User: How can a binder cover greasy side chains while satisfying the backbone polar groups and acidic residues beside them? That is the problem at this site on a TIGR00725 family protein from Halodesulfovibrio.

Target: MHKHRTRIAIIGAGTCSELAGKTAYEVGLLLAQNGYDIVCGGLGGVMEAACKGCNAGNGISIGILPETELAAANPFVTIPVATGLGNMRNALVIGNAAAAIAVDGEWGTLSEIALAMKTGKTVISIGRWNDLDGVIPVASAEEAIATVLRLFPTHSERN

Starting minibinder, 65 residues: GKEFSKEELAFLLSVALMDPAKKEKLEKKLKEQGVEIDLDGDLDKLTEEEQEAIIKAIREMEEEQ

Predicted structure:
Amino acid sequence: MHKHRTRIAIIGAGTCSELAGKTAYEVGLLLAQNGYDIVCGGLGGVMEAACKGCNAGNGISIGILPETELAAANPFVTIPVATGLGNMRNALVIGNAAAAIAVDGEWGTLSEIALAMKTGKTVISIGRWNDLDGVIPVASAEEAIATVLRLFPTHSERN
Amino acid sequence: GKEFSKEELAFLLSVALMDPAKKEKLEKKLKEQGVEIDLDGDLDKLTEEEQEAIIKAIREMEEEQ
């Protein structure tokens, strides 16, 4: 039987504020340290910061790219996957995750949150979309990971 | 016309982006408004004008169903 670690999707803008970037980095780091893989769109901003944090925690990040070229991936992605599907690839990001964490963002991020919720995925929101019905609003990366651990516990073997 | 909540618009947009036929229809309606939006681009960078064009296009698509 093939085993794989629980994956958490990271959703957010491809260009973000310094604060959102710091938050995304912390989310990636804490997820990696707690035995989760991350999956994202593989591009910049929130996605890049989360992958960088995940690397710092010696974790695995899967970048599902809208383009056909692996070179489009941010430099911190562990496993880039080229699709050529454009924003349609967001269904693959969500479908490969147990839950999603959204860090700030605007309408693009909002549409991904909606897709996740409508397909039955838990969405934890930090910042911009905390007032959206149906998300789990939290104030920090630490609270987001505490929520993930409560809802999607893992028996991580990272010692 | 009818107003959509943010949640409703977000869902309708996500459906339109995921269905090639609906995506093509959305692109056509945006072009009819004289607006070109790269629906495969970064939708977190949409201007207010572009957002309003998308709302109008989605409203028209829903009324045609």
């Amino acid at each position: 039987m093939h085993k794989h670690r629980t994956r958490i999707a990271i959703i957010g803008a491809g260009t973000c504020s310094e604060l959102a970037g710091k938050t995304a980095y912390e989310v990636g780091l804490l997820l990696a340290q707690n035995g989760y893989d991350i999956v994202c769109g593989g591009l910049g901003g929130v996605m890049e910061a989360a992958c960088k944090g995940c690397n710092a925690g010696n974790g695995i990040s899967i970048g599902i790219l809208p383009e056909t070229e692996l070179a489009a991936a941010n430099p911190f992605v562990t496993i880039p996957v080229a699709t050529g599907l454009g924003n349609m690839r967001n269904a693959l990001v969500i479908g490969n995750a147990a839950a999603a964490i959204a860090v700030d963002g605007e309408w693009g991020t909002l549409s991904e949150i909606a897709l996740a919720m409508k397909t039955g995925k838990t969405v934890i929101s930090i910042g911009r979309w905390n007032d959206l019905d149906g998300v789990i609003p939290v104030a920090s990366a630490e609270e987001a990971i505490a929520t993930v651990l409560r809802l999607f516990p893992t028996h991580s073997e990272r010692n | 016309g009818k107003e959509f909540s943010k949640e409703e618009l977000a869902f309708l947009l996500s459906v339109a982006l995921m269905d090639p036929a609906k995506k093509e229809k959305l692109e056509k309606k945006l072009k009819e408004q004289g607006v070109e939006i790269d629906l495969d681009g970064d939708l977190d960078k949409l201007t207010e004008e572009e957002q309003e064009a998308i709302i109008k296009a989605i409203r028209e698509m829903e009324e045609e169903q």

Model: It needs both nonpolar packing and hydrogen bonds. The starting binder lays its first helix against target L110, S111 and M88, hydrogen-bonds through a loop to target N87 and E106 through T109, and rests its third helix on target W107. All structures and outcomes here are computed predictions, with nothing measured in a lab.

User: Would mutating the binder from E to M at position 7, L to I at position 39 and D to H at position 44 leave binding unaffected?

Model: No, predicted binding drops sharply, and the candidate cannot be placed reliably. Originally, binder E7 hydrogen-bonds to target D133, binder L39 to target N87, and binder D44 to the target backbone from E106 through T109. Histidine may fit that last network poorly, but the mutations' effects cannot be separated.

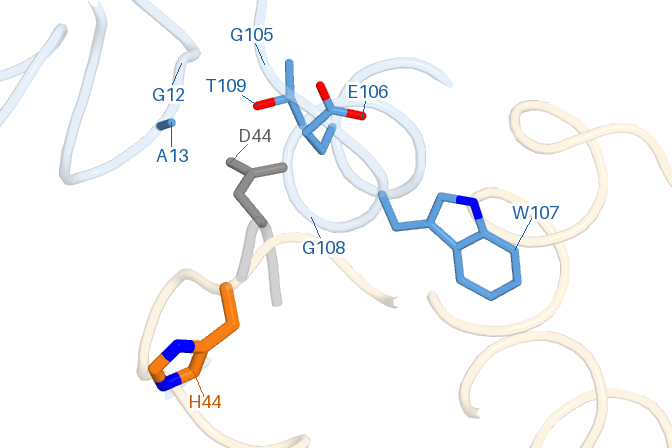
D to H at position 44, overlaid on the earlier pose near target E106 through T109, with the old side chain gray, the new orange and target residues blue. In every panel, a dashed line is a polar contact in that particular model; the description keeps to bonds found in a majority of the models.

User: How's binding affected by I to A at position 54?

Model: Negatively, in the prediction. I54 in the binder's third helix rests on target W107, which alanine hardly reaches. Binder L46 also leaves that ring, and binder E7 and L43 lose hydrogen bonds, suggesting that isoleucine's bulk helps seat the wider interface.

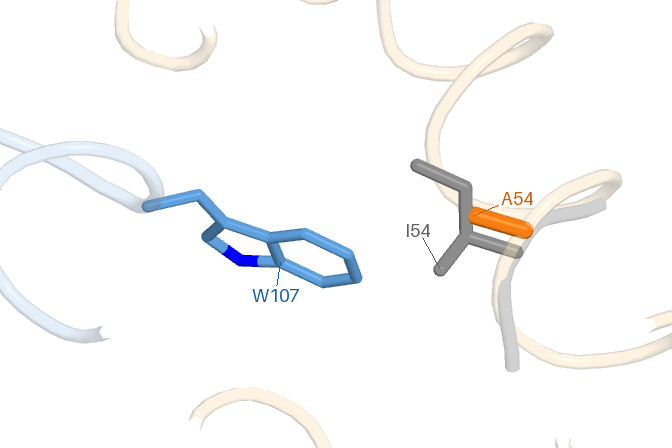
I to A at position 54, beside target W107.

User: Classify the combined effect on binding of D to S at position 42, Q to T at position 51 and I to W at position 55.

Model: Greatly decreased, as modelled, with no dependable pose. Binder D42 only grazes target G14, whereas binder Q51 and I55 both lie against target W107. Shortening one and enlarging the other could spoil that fit, though neither is tested alone.

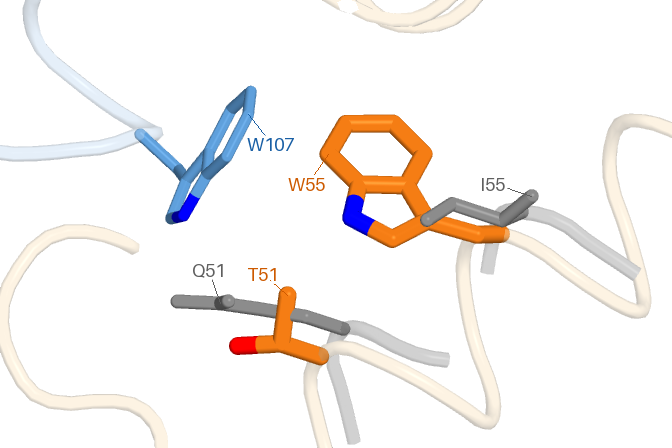
Q to T at position 51 and I to W at position 55, around target W107.

User: Is it true that L to S at position 13 makes no difference?

Model: No, binding is expected to fall. Binder L13 meets target S111, while the small, polar serine meets target L115 and K118 in a shifted pose. Binder K2, F4 and L9 gain contacts as E7 loses its own, apparently a poor trade. The starting design remains the current lead.

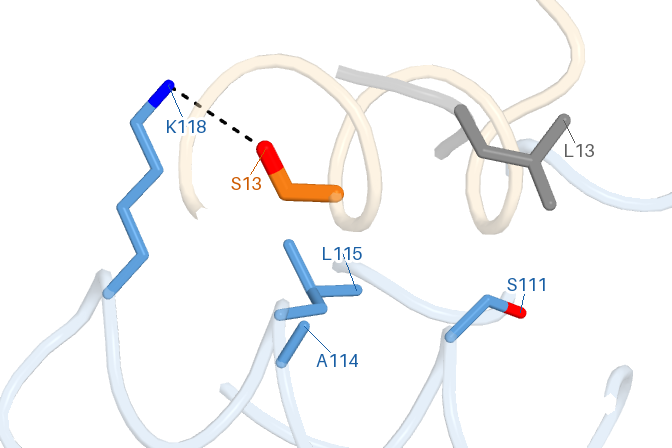
L to S at position 13 near target S111, L115 and K118, with the old binder overlaid on the new pose.

User: What does M to Q at position 18 do to binding?

Model: It greatly improves predicted binding. M18 in the binder's first helix touches target M88 and A91. Glutamine keeps M88, reaches target L115 and hydrogen-bonds to the backbone of target N87, while binder L9 gains contact with target W107. The amide probably helps by satisfying a polar group at little cost in packing. This candidate becomes the current lead.

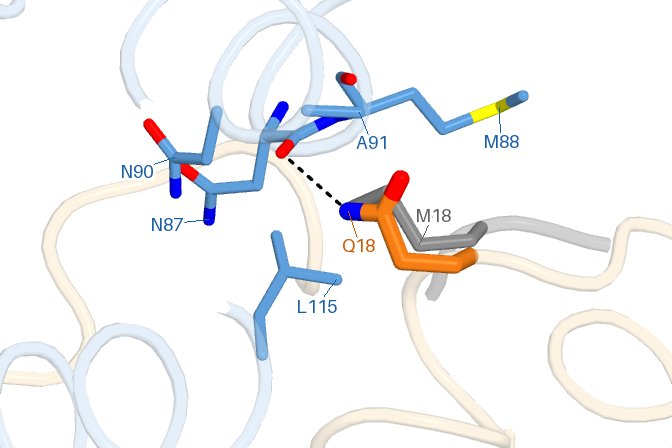
M to Q at position 18, among target N87, M88, A91 and L115.

User: With L to I at position 9, is binding increased, decreased or unchanged?

Model: Decreased, by a large predicted margin. Either side chain touches target W107, although binder K6 loses contact with target L132. Isoleucine branches closer to the helix backbone, but the contacts do not explain so large a drop.

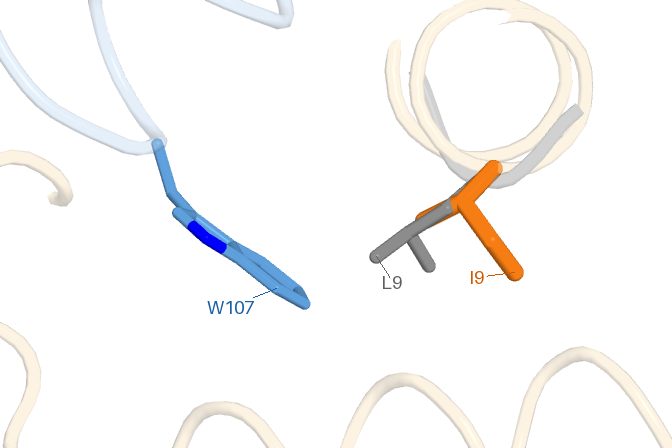
L to I at position 9, beside target W107.

User: Would binding stay the same with K to P at position 6?

Model: No, computed binding weakens. Binder K6 lies against target D131 and L132, forming a salt bridge with the aspartate. Proline merely brushes target L110 and L132. It lacks lysine's reach and charge, and may also disturb the first helix.

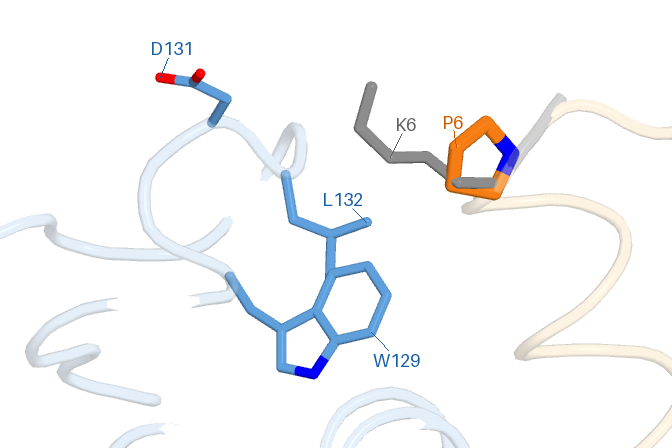
K to P at position 6, near target W129, D131 and L132.

User: How does binding respond to E to Q at position 7?

Model: Negatively, as modelled. Glutamine removes a negative charge near target D133 and keeps the hydrogen bond to its backbone, but loses glutamate's contact with target L132. That packing may matter more than relief from repulsion.

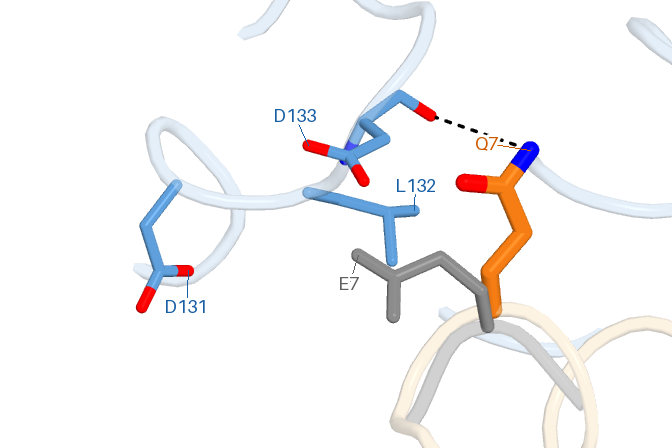
E to Q at position 7, near target L132 and D133.

User: How would you classify Q to A at position 51?

Model: As a large decrease in predicted binding. Alanine still touches target W107, but binder L46 and I54 no longer do, and binder D40 loses its hydrogen bond to the backbone of target N87. A longer side chain may help organize the packing around the tryptophan.

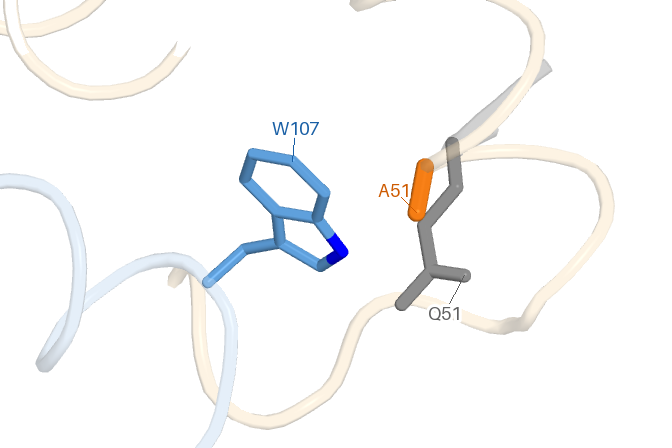
Q to A at position 51, beside target W107.

User: Does L to T at position 43 leave binding intact?

Model: No, it is predicted to fall steeply. This binder loop position keeps its backbone hydrogen bond with target G108, but binder D40 loses its bond to target N87. Leucine may support the loop's shape, though the contacts explain little of the size of the loss.

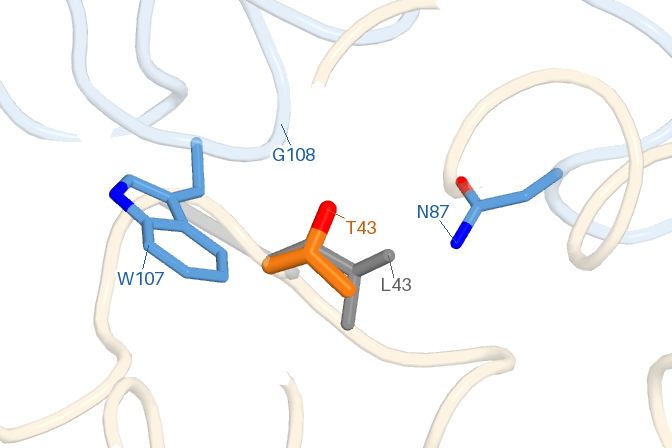
L to T at position 43, near target N87, W107 and G108.

User: How's binding affected by E to R at position 7?

Model: Negatively, according to the prediction. Arginine keeps the backbone bond to target D133 and offers an opposite charge, yet like glutamine it loses target L132. Binder K6 also ends up near the similarly charged target R128. Charge matching alone seems a poor guide here.

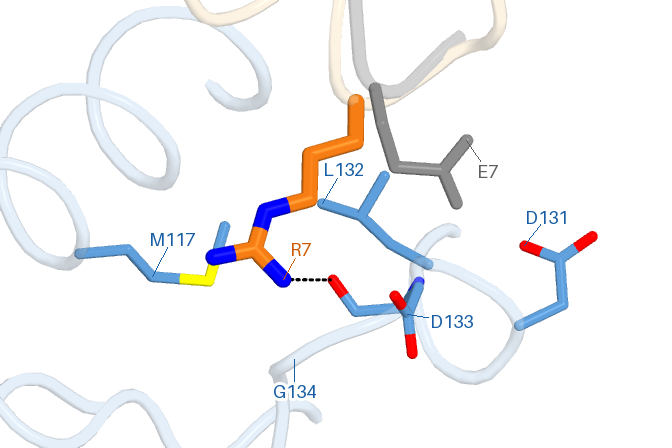
E to R at position 7, near target D131, L132 and D133.

User: Classify L to M at position 17, Q to I at position 18 and Q to A at position 51 together.

Model: Computed binding is greatly decreased. Binder M17 gains contact with target N87, but binder I18 cannot make glutamine's hydrogen bond and retains only target M88. Binder A51 still meets target W107, while binder L9 and D40 lose contacts. The alanine mutation is already costly alone, so the others' share is unclear.

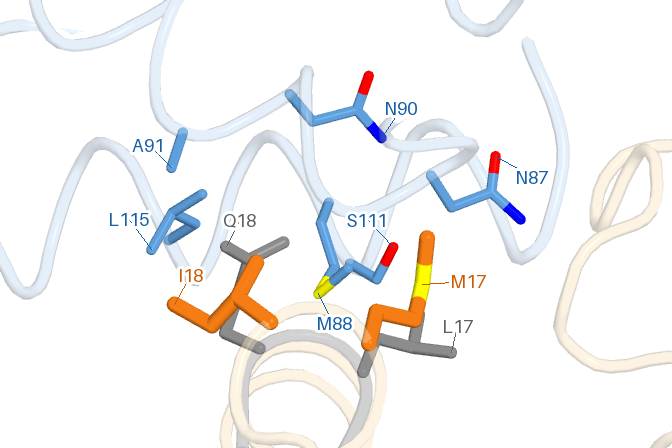
Q to I at position 18 and L to M at position 17, near target N87, M88 and L115.

User: Is binding indifferent to L to W at position 17?

Model: No, a large drop is expected. Leucine only skims target M88 and S111, and tryptophan only skims target N87 and M88. Meanwhile binder K6, Q18 and D40 lose interactions with target L132, M88 and N87, respectively. The bulky ring seems to unsettle the interface without adding useful packing.

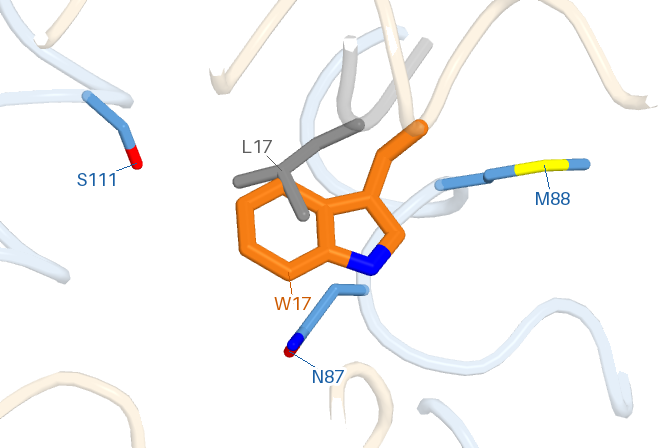
L to W at position 17, near target N87, M88 and S111.

User: What happens to binding with L to I at position 9, A to G at position 10 and Q to K at position 51?

Model: It improves in the prediction. Binder I9 keeps target W107 and adds L110, which binder position 10 now only grazes. Binder K51 stays on the tryptophan and adds a salt bridge to target E106, and binder K6 gains target W129. The bridge plausibly helps, but no single mutation can take the credit. Since I9 alone is unfavorable, context appears to matter. All three carry forward into the current lead.

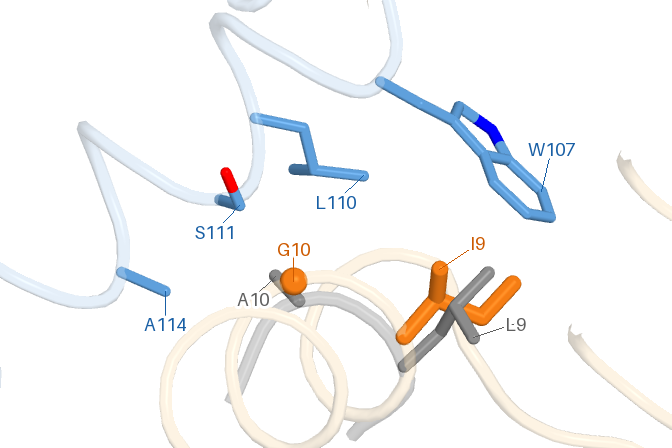
A to G at position 10 and L to I at position 9, near target W107, L110, S111 and A114.

User: Is binding increased, decreased or unchanged by Q to I at position 18, D to P at position 42 and L to E at position 43?

Model: Decreased heavily, as computed, leaving no trustworthy pose. Isoleucine removes the amide that bonds to target N87, proline constrains the loop near target G14 and T15, and glutamate adds charge where the binder backbone meets target G108. Any of these could contribute.

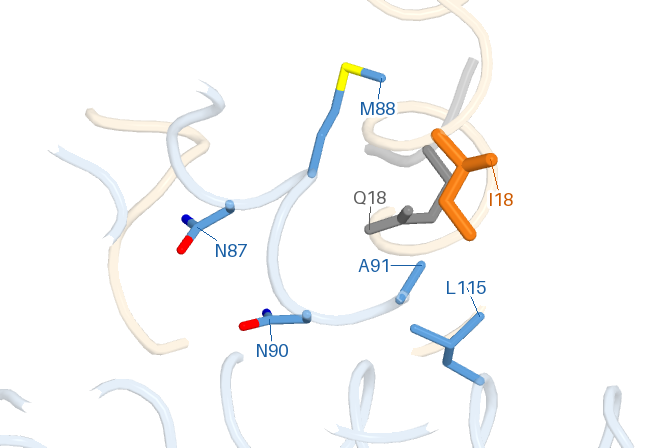
Q to I at position 18, overlaid on the earlier pose near target N87, M88 and L115.

User: Is it true that D to F at position 44 leaves binding unaffected?

Model: No, predicted binding falls sharply, and the candidate's placement is uncertain. Binder D44 nestles against target A13 and G105, bonding to the backbone of target E106, G108 and T109 and to the T109 side chain. A small carboxylate suits such a cluster of donors, whereas phenylalanine, like histidine, is probably too bulky and lacks the negative charge.

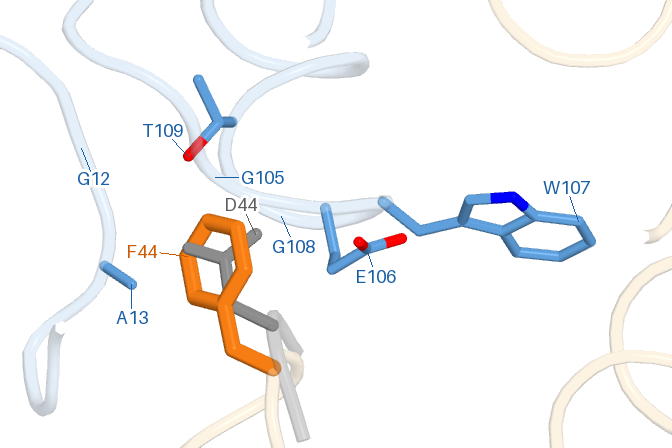
D to F at position 44, overlaid on the earlier pose near target A13 and G105 through T109.

User: Which design comes out best overall?

Model: The current lead, carrying L to I at position 9, A to G at position 10, M to Q at position 18 and Q to K at position 51. It is predicted to bind far better than the start, with a confidently modelled interface.

Its sequence is: GKEFSKEEIGFLLSVALQDPAKKEKLEKKLKEQGVEIDLDGDLDKLTEEEKEAIIKAIREMEEEQ

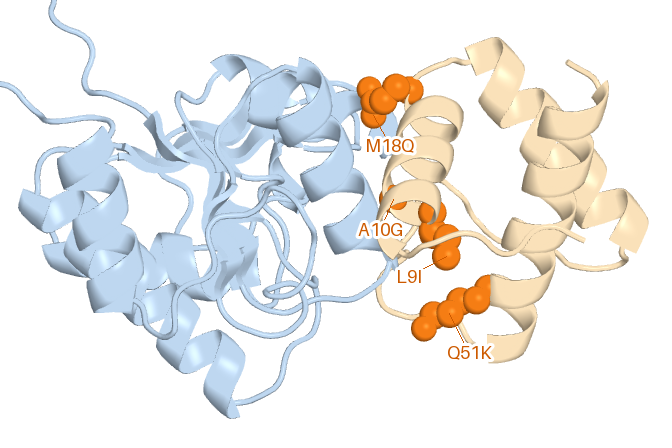
The whole final complex, with the target pale blue, the binder pale orange and side chains that differ from the start as orange spheres.

User: So what does this target want from a binder?

Model: The predictions favor a loop that places aspartate at position 44 against the target backbone around G108 and keeps leucine at 43. They favor glutamine at 18, the clearest single gain, combining packing with a hydrogen bond to target N87. Around target W107, they favor nonpolar binder residues at 9, 46, 54 and 55 and a long side chain at 51, where lysine, tested only alongside I9 and G10, also reaches target E106. Along the binder's first helix, they favor keeping K6, E7 and L13.

They disfavor aromatic bulk at binder positions 17 and 44, smaller side chains at 13, 43, 51 and 54, proline at 6, isoleucine at 9 on its own, and replacing E7 merely because a like charge lies nearby.